# Editing a nanobody against a bacterial arylesterase

The surface this nanobody covers is a patch of loops beside a short helical stretch, where leucines, a valine and a proline lie among an arginine, an aspartate and exposed backbone groups. It belongs to an arylesterase from Gemmatimonadota, and the sequence shown may be just one domain of that protein. All structures and outcomes here are model predictions, so experiments might show different effects on binding.

Target sequence: MRQMLKGMSLLVAVSACGQAAQTDSRAAGETRASTDAAAPAPGSDRTILFIGTSLTAGLGLEPEQSYPALIQERINSAELSYRVVNAGVSGETSAGALGRLAWLLRQPMDIVVIETGANDGLRALSVNTMRANIDSIITRVKKAHPAARIVLVGMEAPTNLGVRYTGRFREVYPDLAEEHDVTLVPFLLDGVAAQPALNQGDGVHPNEAGARILADNVWKVLRPLLR

Starting nanobody: QVQLQESGGGLVQAGGSLRLSCTYSGQISSIFIMGWFRQAPGKERETVATIDSYDGSTQYADAVKGRFTISRDNAKDTVYLEMNSLKPEDTAVYYCASSGFDPDLGLTINWGQGTQVTVSS

Modelled complex:
């Protein structure tokens, strides 16, 4: 049986953000792939799928400046065979992430990084509903891809929603990580939140320097999972 | 700081309609979400409807879907809540709010003073 490089996986991720069905002029690096009596295609990279919000999408940055793209650079520098797929959607709530999950599950994923809930907090939506949505995302990923490793990325709610709301919001992430035995990034914006020098003019979306710190926060948790 | 002023509350019969308005002004670093919240006596404040400042996408509490519509008029710096098919359980103080960045407080929600809506049976 020939093994084919899953280059088709890249097509899904690049096109997911409302692009027309086809665009050849934005070629990412080609992928390759497989095993056979004929010369094999180059081996398949394993896939790291980033499901997230504007923070993952890299709103206001060039695509290569997003923290998932910076993680790809570190993977390349470490000579590892993983391909990062950025599936960030600006403005997306946990319900939105869950709603598109069936489509995302149709591609390979060896590691899934789940970054959602920030927009639920901005809308002061029910913490219990957000928790249920993230729980469902994790459960459905495990069912569809039982060998995949999952990384859950922690977030915080607006500070003046009161101690009960903000405390419950914060605890969703470590609680679900423990419940599902998945890896936790405690807080994506650690060292970046509320730092004007590290954020764009809106004060909340990281600039290029801030994105490097987001990449550091994720990389230190992600790197031990890579082979 | 952002100032939020609600208007349009009042007394209405069950099955009736009201339109709430919220005008915002003042200084803010950024606003991401505008919304309407409500608080009935003895209950916690709950989200009713929200609208994204960038792309206009909306979300609604289940209890109001199909009956309430949030919209905005950027030229007037105003957000509306159209409330139709009102029920006695919709009785509450309705608050306009904005989620945004404050240079001193970080990511916060700013609240209006509230407007009473009373739905009689």

Residues are numbered sequentially along each chain, without an antibody numbering scheme. At the start, the binder's CDR1 rests on target R123, D202 and V204. CDR2 and nearby framework residues gather around target R123 to L125, while CDR3 reaches from target L122 to the loop running from P158 to L161. Each step makes an edit to the best design so far and is judged against it.

## Step 1: S99->G

Binder S99, in CDR3, lies against target L122 and hydrogen bonds to its backbone. The S99->G variant, modelled in complex with the target, is seemingly a weaker binder. No reliable pose emerges, so its contacts cannot be read. Glycine removes the hydroxyl and loosens the chain, and either could unsettle CDR3. S99 stays.

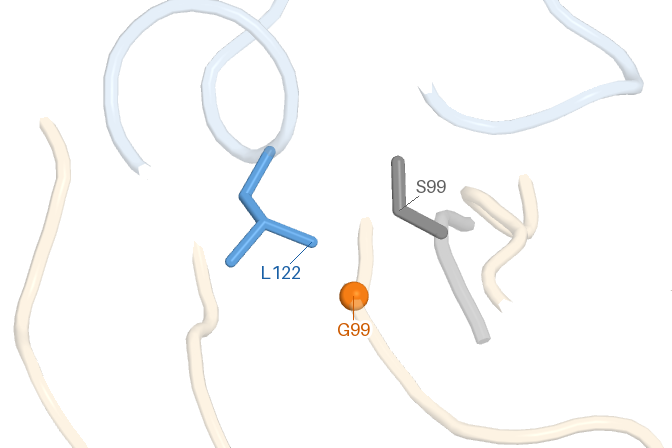
S99->G beside target L122, with the old side chain in gray, the new one in orange and target residues in blue. Only one of the repeated predictions is pictured each time, with dashes for its possible hydrogen bonds; the text counts only contacts that most of the models share.

## Step 2: L107->W

Binder L107, in CDR3, packs against target L122, P158 and V204, and its backbone pairs with that of T159. In the L107->W variant, predicted recognition of the target equals that of the best design so far. Tryptophan keeps these contacts, reaches target L189 and adds backbone hydrogen bonding to T159, while binder F101 picks up target A194. This hydrophobic site apparently has room for a larger group without rewarding it. Leucine is retained.

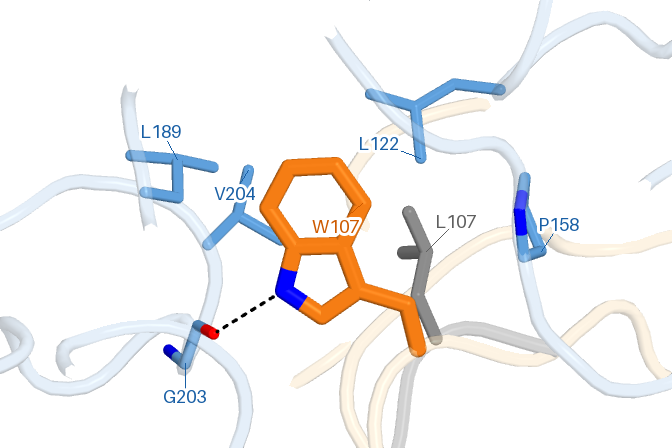
L107->W among target L122, P158, L189, G203 and V204.

## Step 3: T58->D

Binder T58, in CDR2, has no lasting contact with the target. Variant T58->D behaves in the model as a binder equivalent to the best design so far. Aspartate finds no partner either, so its charge is probably too remote to matter. The edit is not kept.

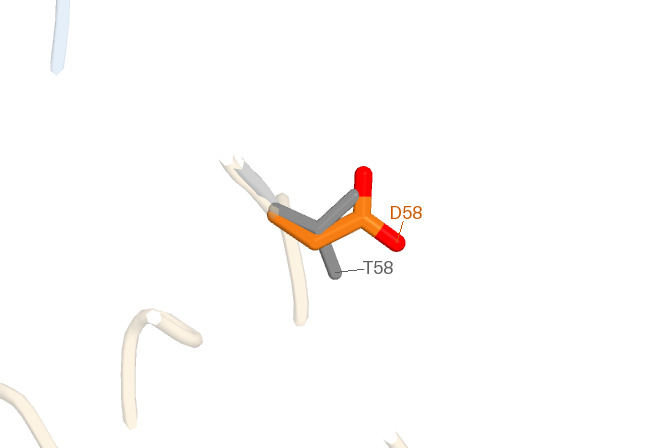
T58->D, with the old binder laid onto the new pose and no target residue near enough to draw.

## Step 4: S99->A

This edit returns to binder S99 and its hydrogen bond to the backbone of target L122. S99->A is a predicted loss for binding. Again the model cannot place the binder with confidence. Alanine lacks glycine's extra flexibility, so the likelier cause in both variants is the missing hydroxyl. S99 stays.

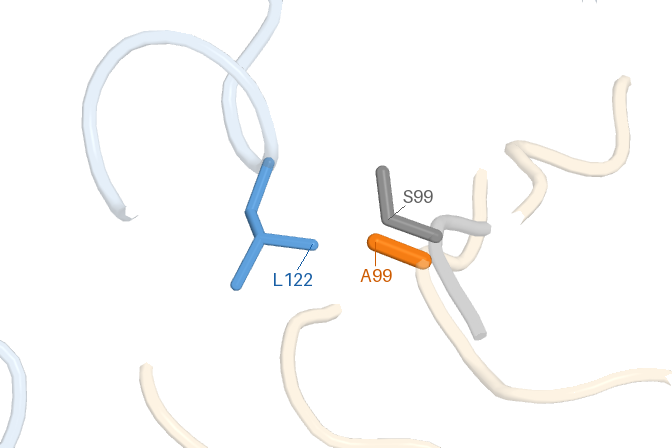
S99->A next to target L122.

## Step 5: S57->E

Binder S57, in CDR2, only grazes target R123. Modelled with the target, the S57->E variant appears to be a stronger binder. Glutamate also just brushes R123, so the contacts do not explain the gain. Longer-range attraction between its negative charge and the arginine is one possibility. E57 is carried forward.

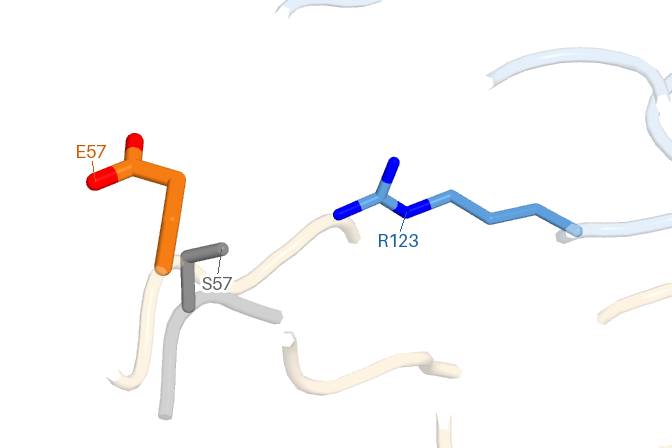
S57->E near target R123.

## Step 6: F101->Y

Binder F101, in CDR3, lies on target D202, G203 and V204. In the F101->Y variant, computed recognition of the target matches that of the best design so far. Tyrosine covers the same residues, which suggests that the shared ring does the work and the hydroxyl adds little. Phenylalanine remains.

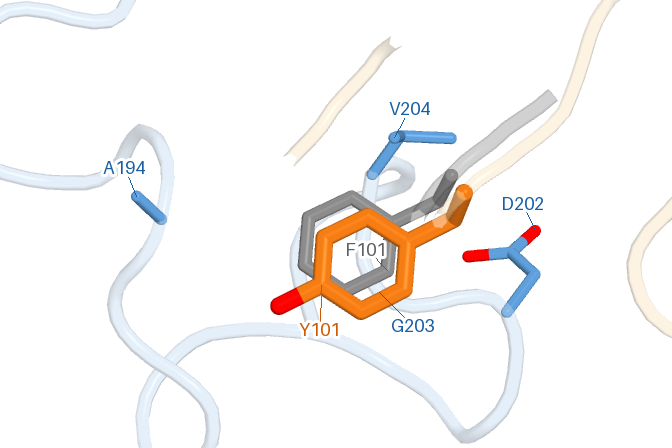
F101->Y with target A194, D202, G203 and V204.

## Step 7: F32->I

Binder F32, in CDR1, presses against target D202 and V204. Variant F32->I behaves in the prediction as a greatly improved binder. Isoleucine holds both contacts and adds target L122 and H205. Elsewhere, binder Y54 gains a hydrogen bond to target D202 and packing against H205, and binder F101 trades target V204 for A194. A compact, branched side chain probably fits here better than a broad ring, letting neighbouring loops settle differently. I32 is carried forward.

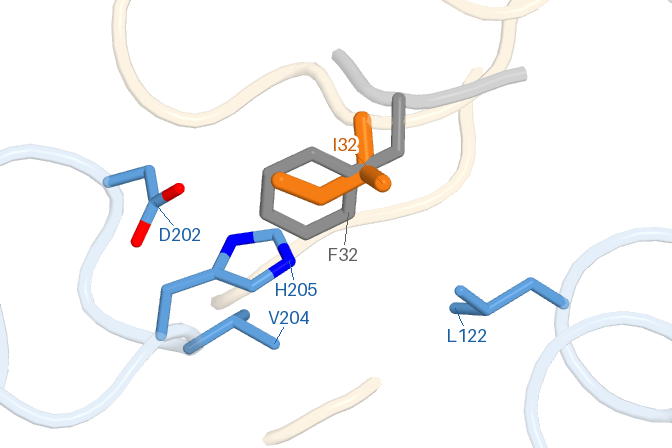
F32->I among target L122, D202, V204 and H205.

## Step 8: D52->E

Binder D52, in CDR2, makes only glancing contact with target G91 and R123. D52->E is a predicted gain for binding. Glutamate forms a salt bridge with R123, presumably because its extra methylene brings the same charge within reach. The gain comes even though binder Y54 loses its contacts with target D202 and H205. E52 joins the best design so far.

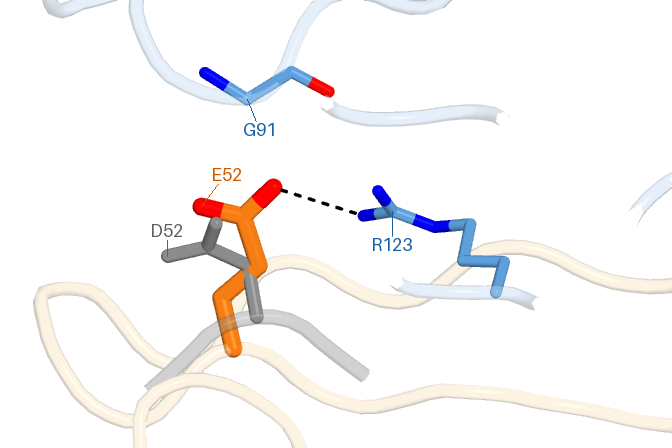
D52->E with target G91 and R123.

## Step 9: Y54->H

Binder Y54, in CDR2, now rests on target L59. The modelled Y54->H variant seems no different as a binder. Histidine keeps L59 and also touches target S90, so a smaller flat ring can apparently cover this spot about as well. Tyrosine is retained.

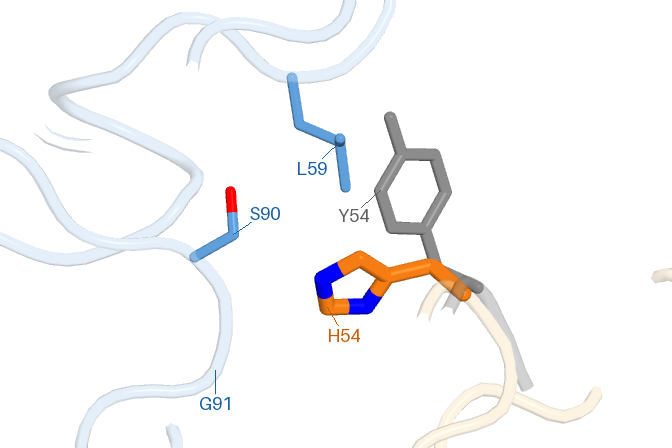
Y54->H beside target L59, S90 and G91.

## Step 10: L107->S

In the best design so far, binder L107 sits against target L122 and P158, with its backbone hydrogen bonded to T159. In the L107->S variant, predicted recognition of the target is far poorer. No dependable pose is found. Serine has the same backbone groups, but leucine and tryptophan both supply nonpolar bulk, which is probably needed to hold this part of CDR3 against the target. L107 stays.

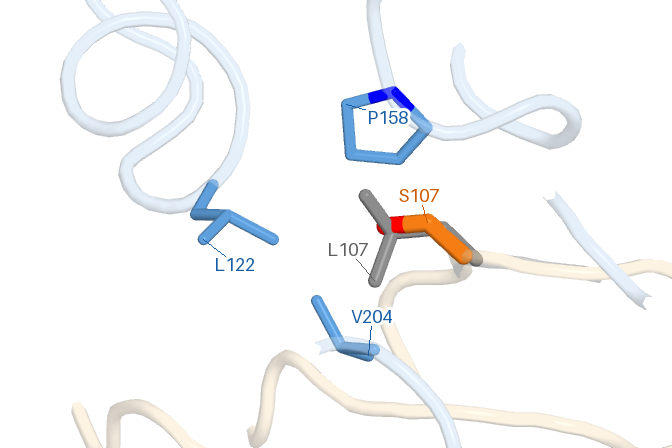
L107->S with target L122, P158 and V204.

## Step 11: I33->L

Binder I33, in CDR1, touches target L122 and R123. Variant I33->L behaves in the model as an improved binder. Leucine meets the same residues, and neighbouring binder I32 regains contact with target L122, which had lapsed since step 7. Moving the branch point away from the backbone may let both side chains nestle more closely against the target. L33 is carried forward.

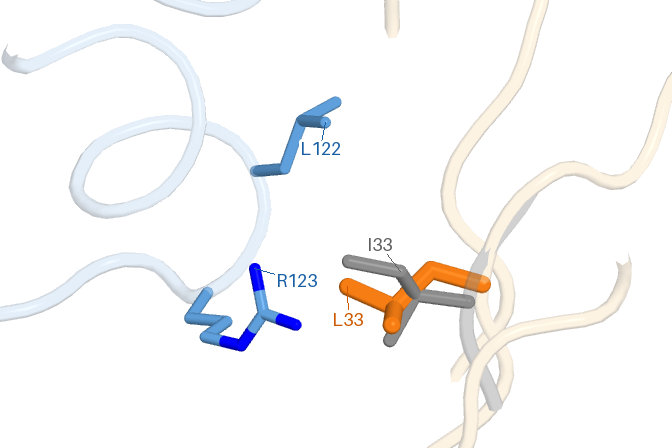
I33->L against target L122 and R123.

## Step 12: S29->R

Binder S29, in CDR1, skims target G201 and D202. S29->R is predicted to be neutral for binding. Arginine remains at the fringe and forms no salt bridge with D202, while binder Q59 loses a hydrogen bond to target R123. An opposite charge nearby is evidently not enough to secure a pairing. Serine remains.

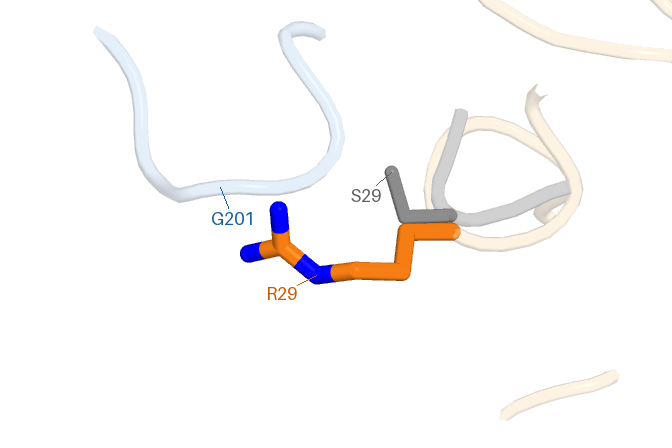
S29->R near target G201.

## Step 13: L33->M

Binder L33, introduced in step 11, packs against target L122 and R123. Modelled in the complex, the L33->M variant is seemingly a much weaker binder. Methionine touches the same residues. Binder Q59 loses its hydrogen bond to target R123, but that also happened in step 12 without a penalty, so the contacts leave the drop unexplained. Perhaps the flexible, unbranched chain fills the space less snugly than leucine or isoleucine. L33 stays.

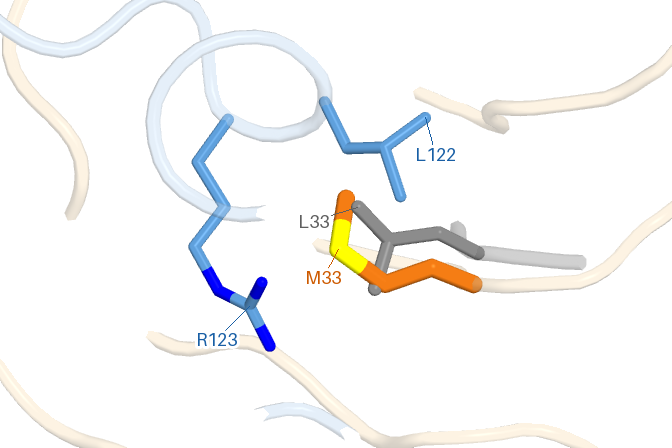
L33->M against target L122 and R123.

## Step 14: Y54->K

Binder Y54 lies on target L59 and S90 in the best design so far. In the Y54->K variant, computed recognition of the target is much poorer. Lysine keeps L59 and forms a salt bridge with target D202, but lets go of S90. Since histidine was tolerated, a flat ring probably suits this surface, and the new ion pair may not repay the cost of drawing a flexible, charged chain out of water. Y54 stays.

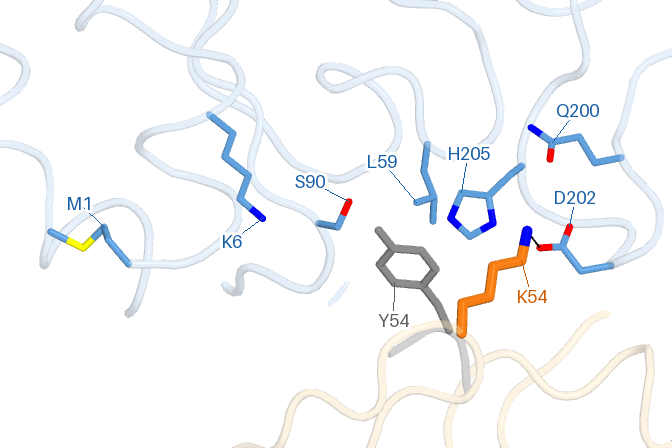
Y54->K with target residues including L59, S90, D202 and H205.

## Step 15: T50->I

Binder T50, in CDR2, both packs against target R123 and hydrogen bonds to it. Variant T50->I behaves in the prediction as a badly compromised binder. Isoleucine still touches R123 but cannot make the hydrogen bond. Binder L33, F37 and T47 lose packing against target R123, A124 and L125 respectively, although binder L107 gains target V204. Replacing a hydroxyl with nonpolar bulk likely disturbs the fit around the arginine. T50 stays.

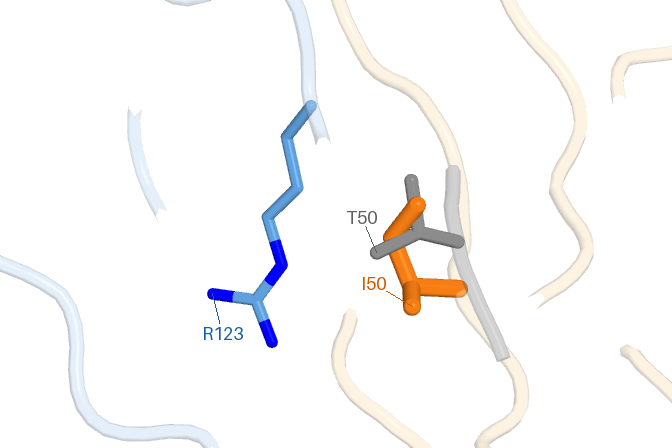
T50->I beside target R123.

## Step 16: T108->S

Binder T108, in CDR3, leans on target N160. T108->S is expected to leave binding about unchanged. Serine keeps that contact, and binder L107 picks up target V204. Threonine's methyl group appears to contribute little here. The edit is not kept.

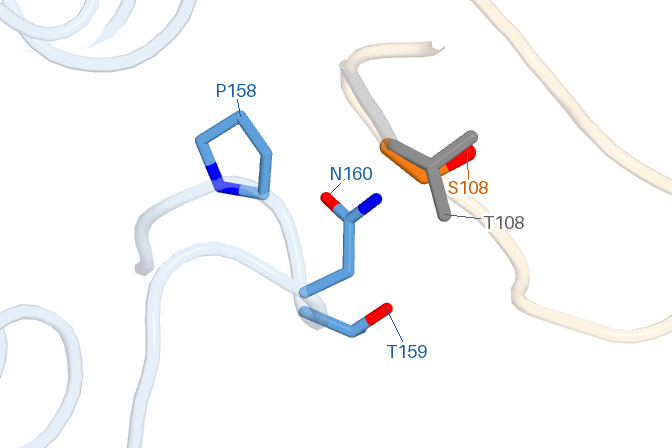
T108->S with target P158, T159 and N160.

## The resulting design

The best design overall carries F32->I + I33->L + D52->E + S57->E. It is predicted to bind far better than the starting nanobody, and its interface is modelled with confidence.

Final nanobody: QVQLQESGGGLVQAGGSLRLSCTYSGQISSIILMGWFRQAPGKERETVATIESYDGETQYADAVKGRFTISRDNAKDTVYLEMNSLKPEDTAVYYCASSGFDPDLGLTINWGQGTQVTVSS

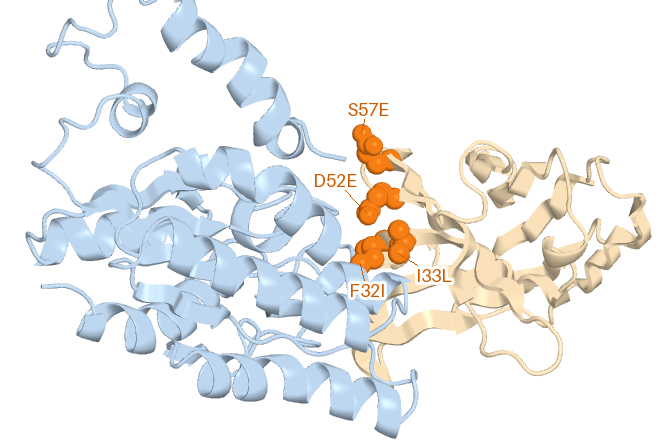
The final complex, with the target in pale blue, the binder in pale orange and side chains that differ from the start as orange spheres.

## What this target wants from a binder

The predictions favor polar partners around target R123: a hydrogen-bonding threonine at binder position 50 and a glutamate at 52, long enough for a salt bridge. Glutamate at 57 is also favored, for less clear reasons. Binder Q59 and framework F37 and T47 complete this region, though they were never varied.

Around target L122 and V204, the predictions favor branched hydrophobic side chains in CDR1, with isoleucine at binder position 32 and leucine at 33. In CDR3, they favor serine at 99, bonding to the backbone of target L122, and a large nonpolar residue at 107, against target L122 and P158. Backbone hydrogen bonds from binder L105, L107 and I109 fasten this loop to target T159 and N160. A ring, tyrosine or histidine, suits binder position 54 over target L59, and phenylalanine or tyrosine serves at 101.

The binder changes to avoid, by these predictions, are losing the hydroxyl at 50 or 99, a small polar residue at 107, methionine at 33 and lysine at 54. The edits tried at 29, 58 and 108 make little computed difference. Across this surface, shape and well-placed polar groups seem to matter more than simply adding contacts.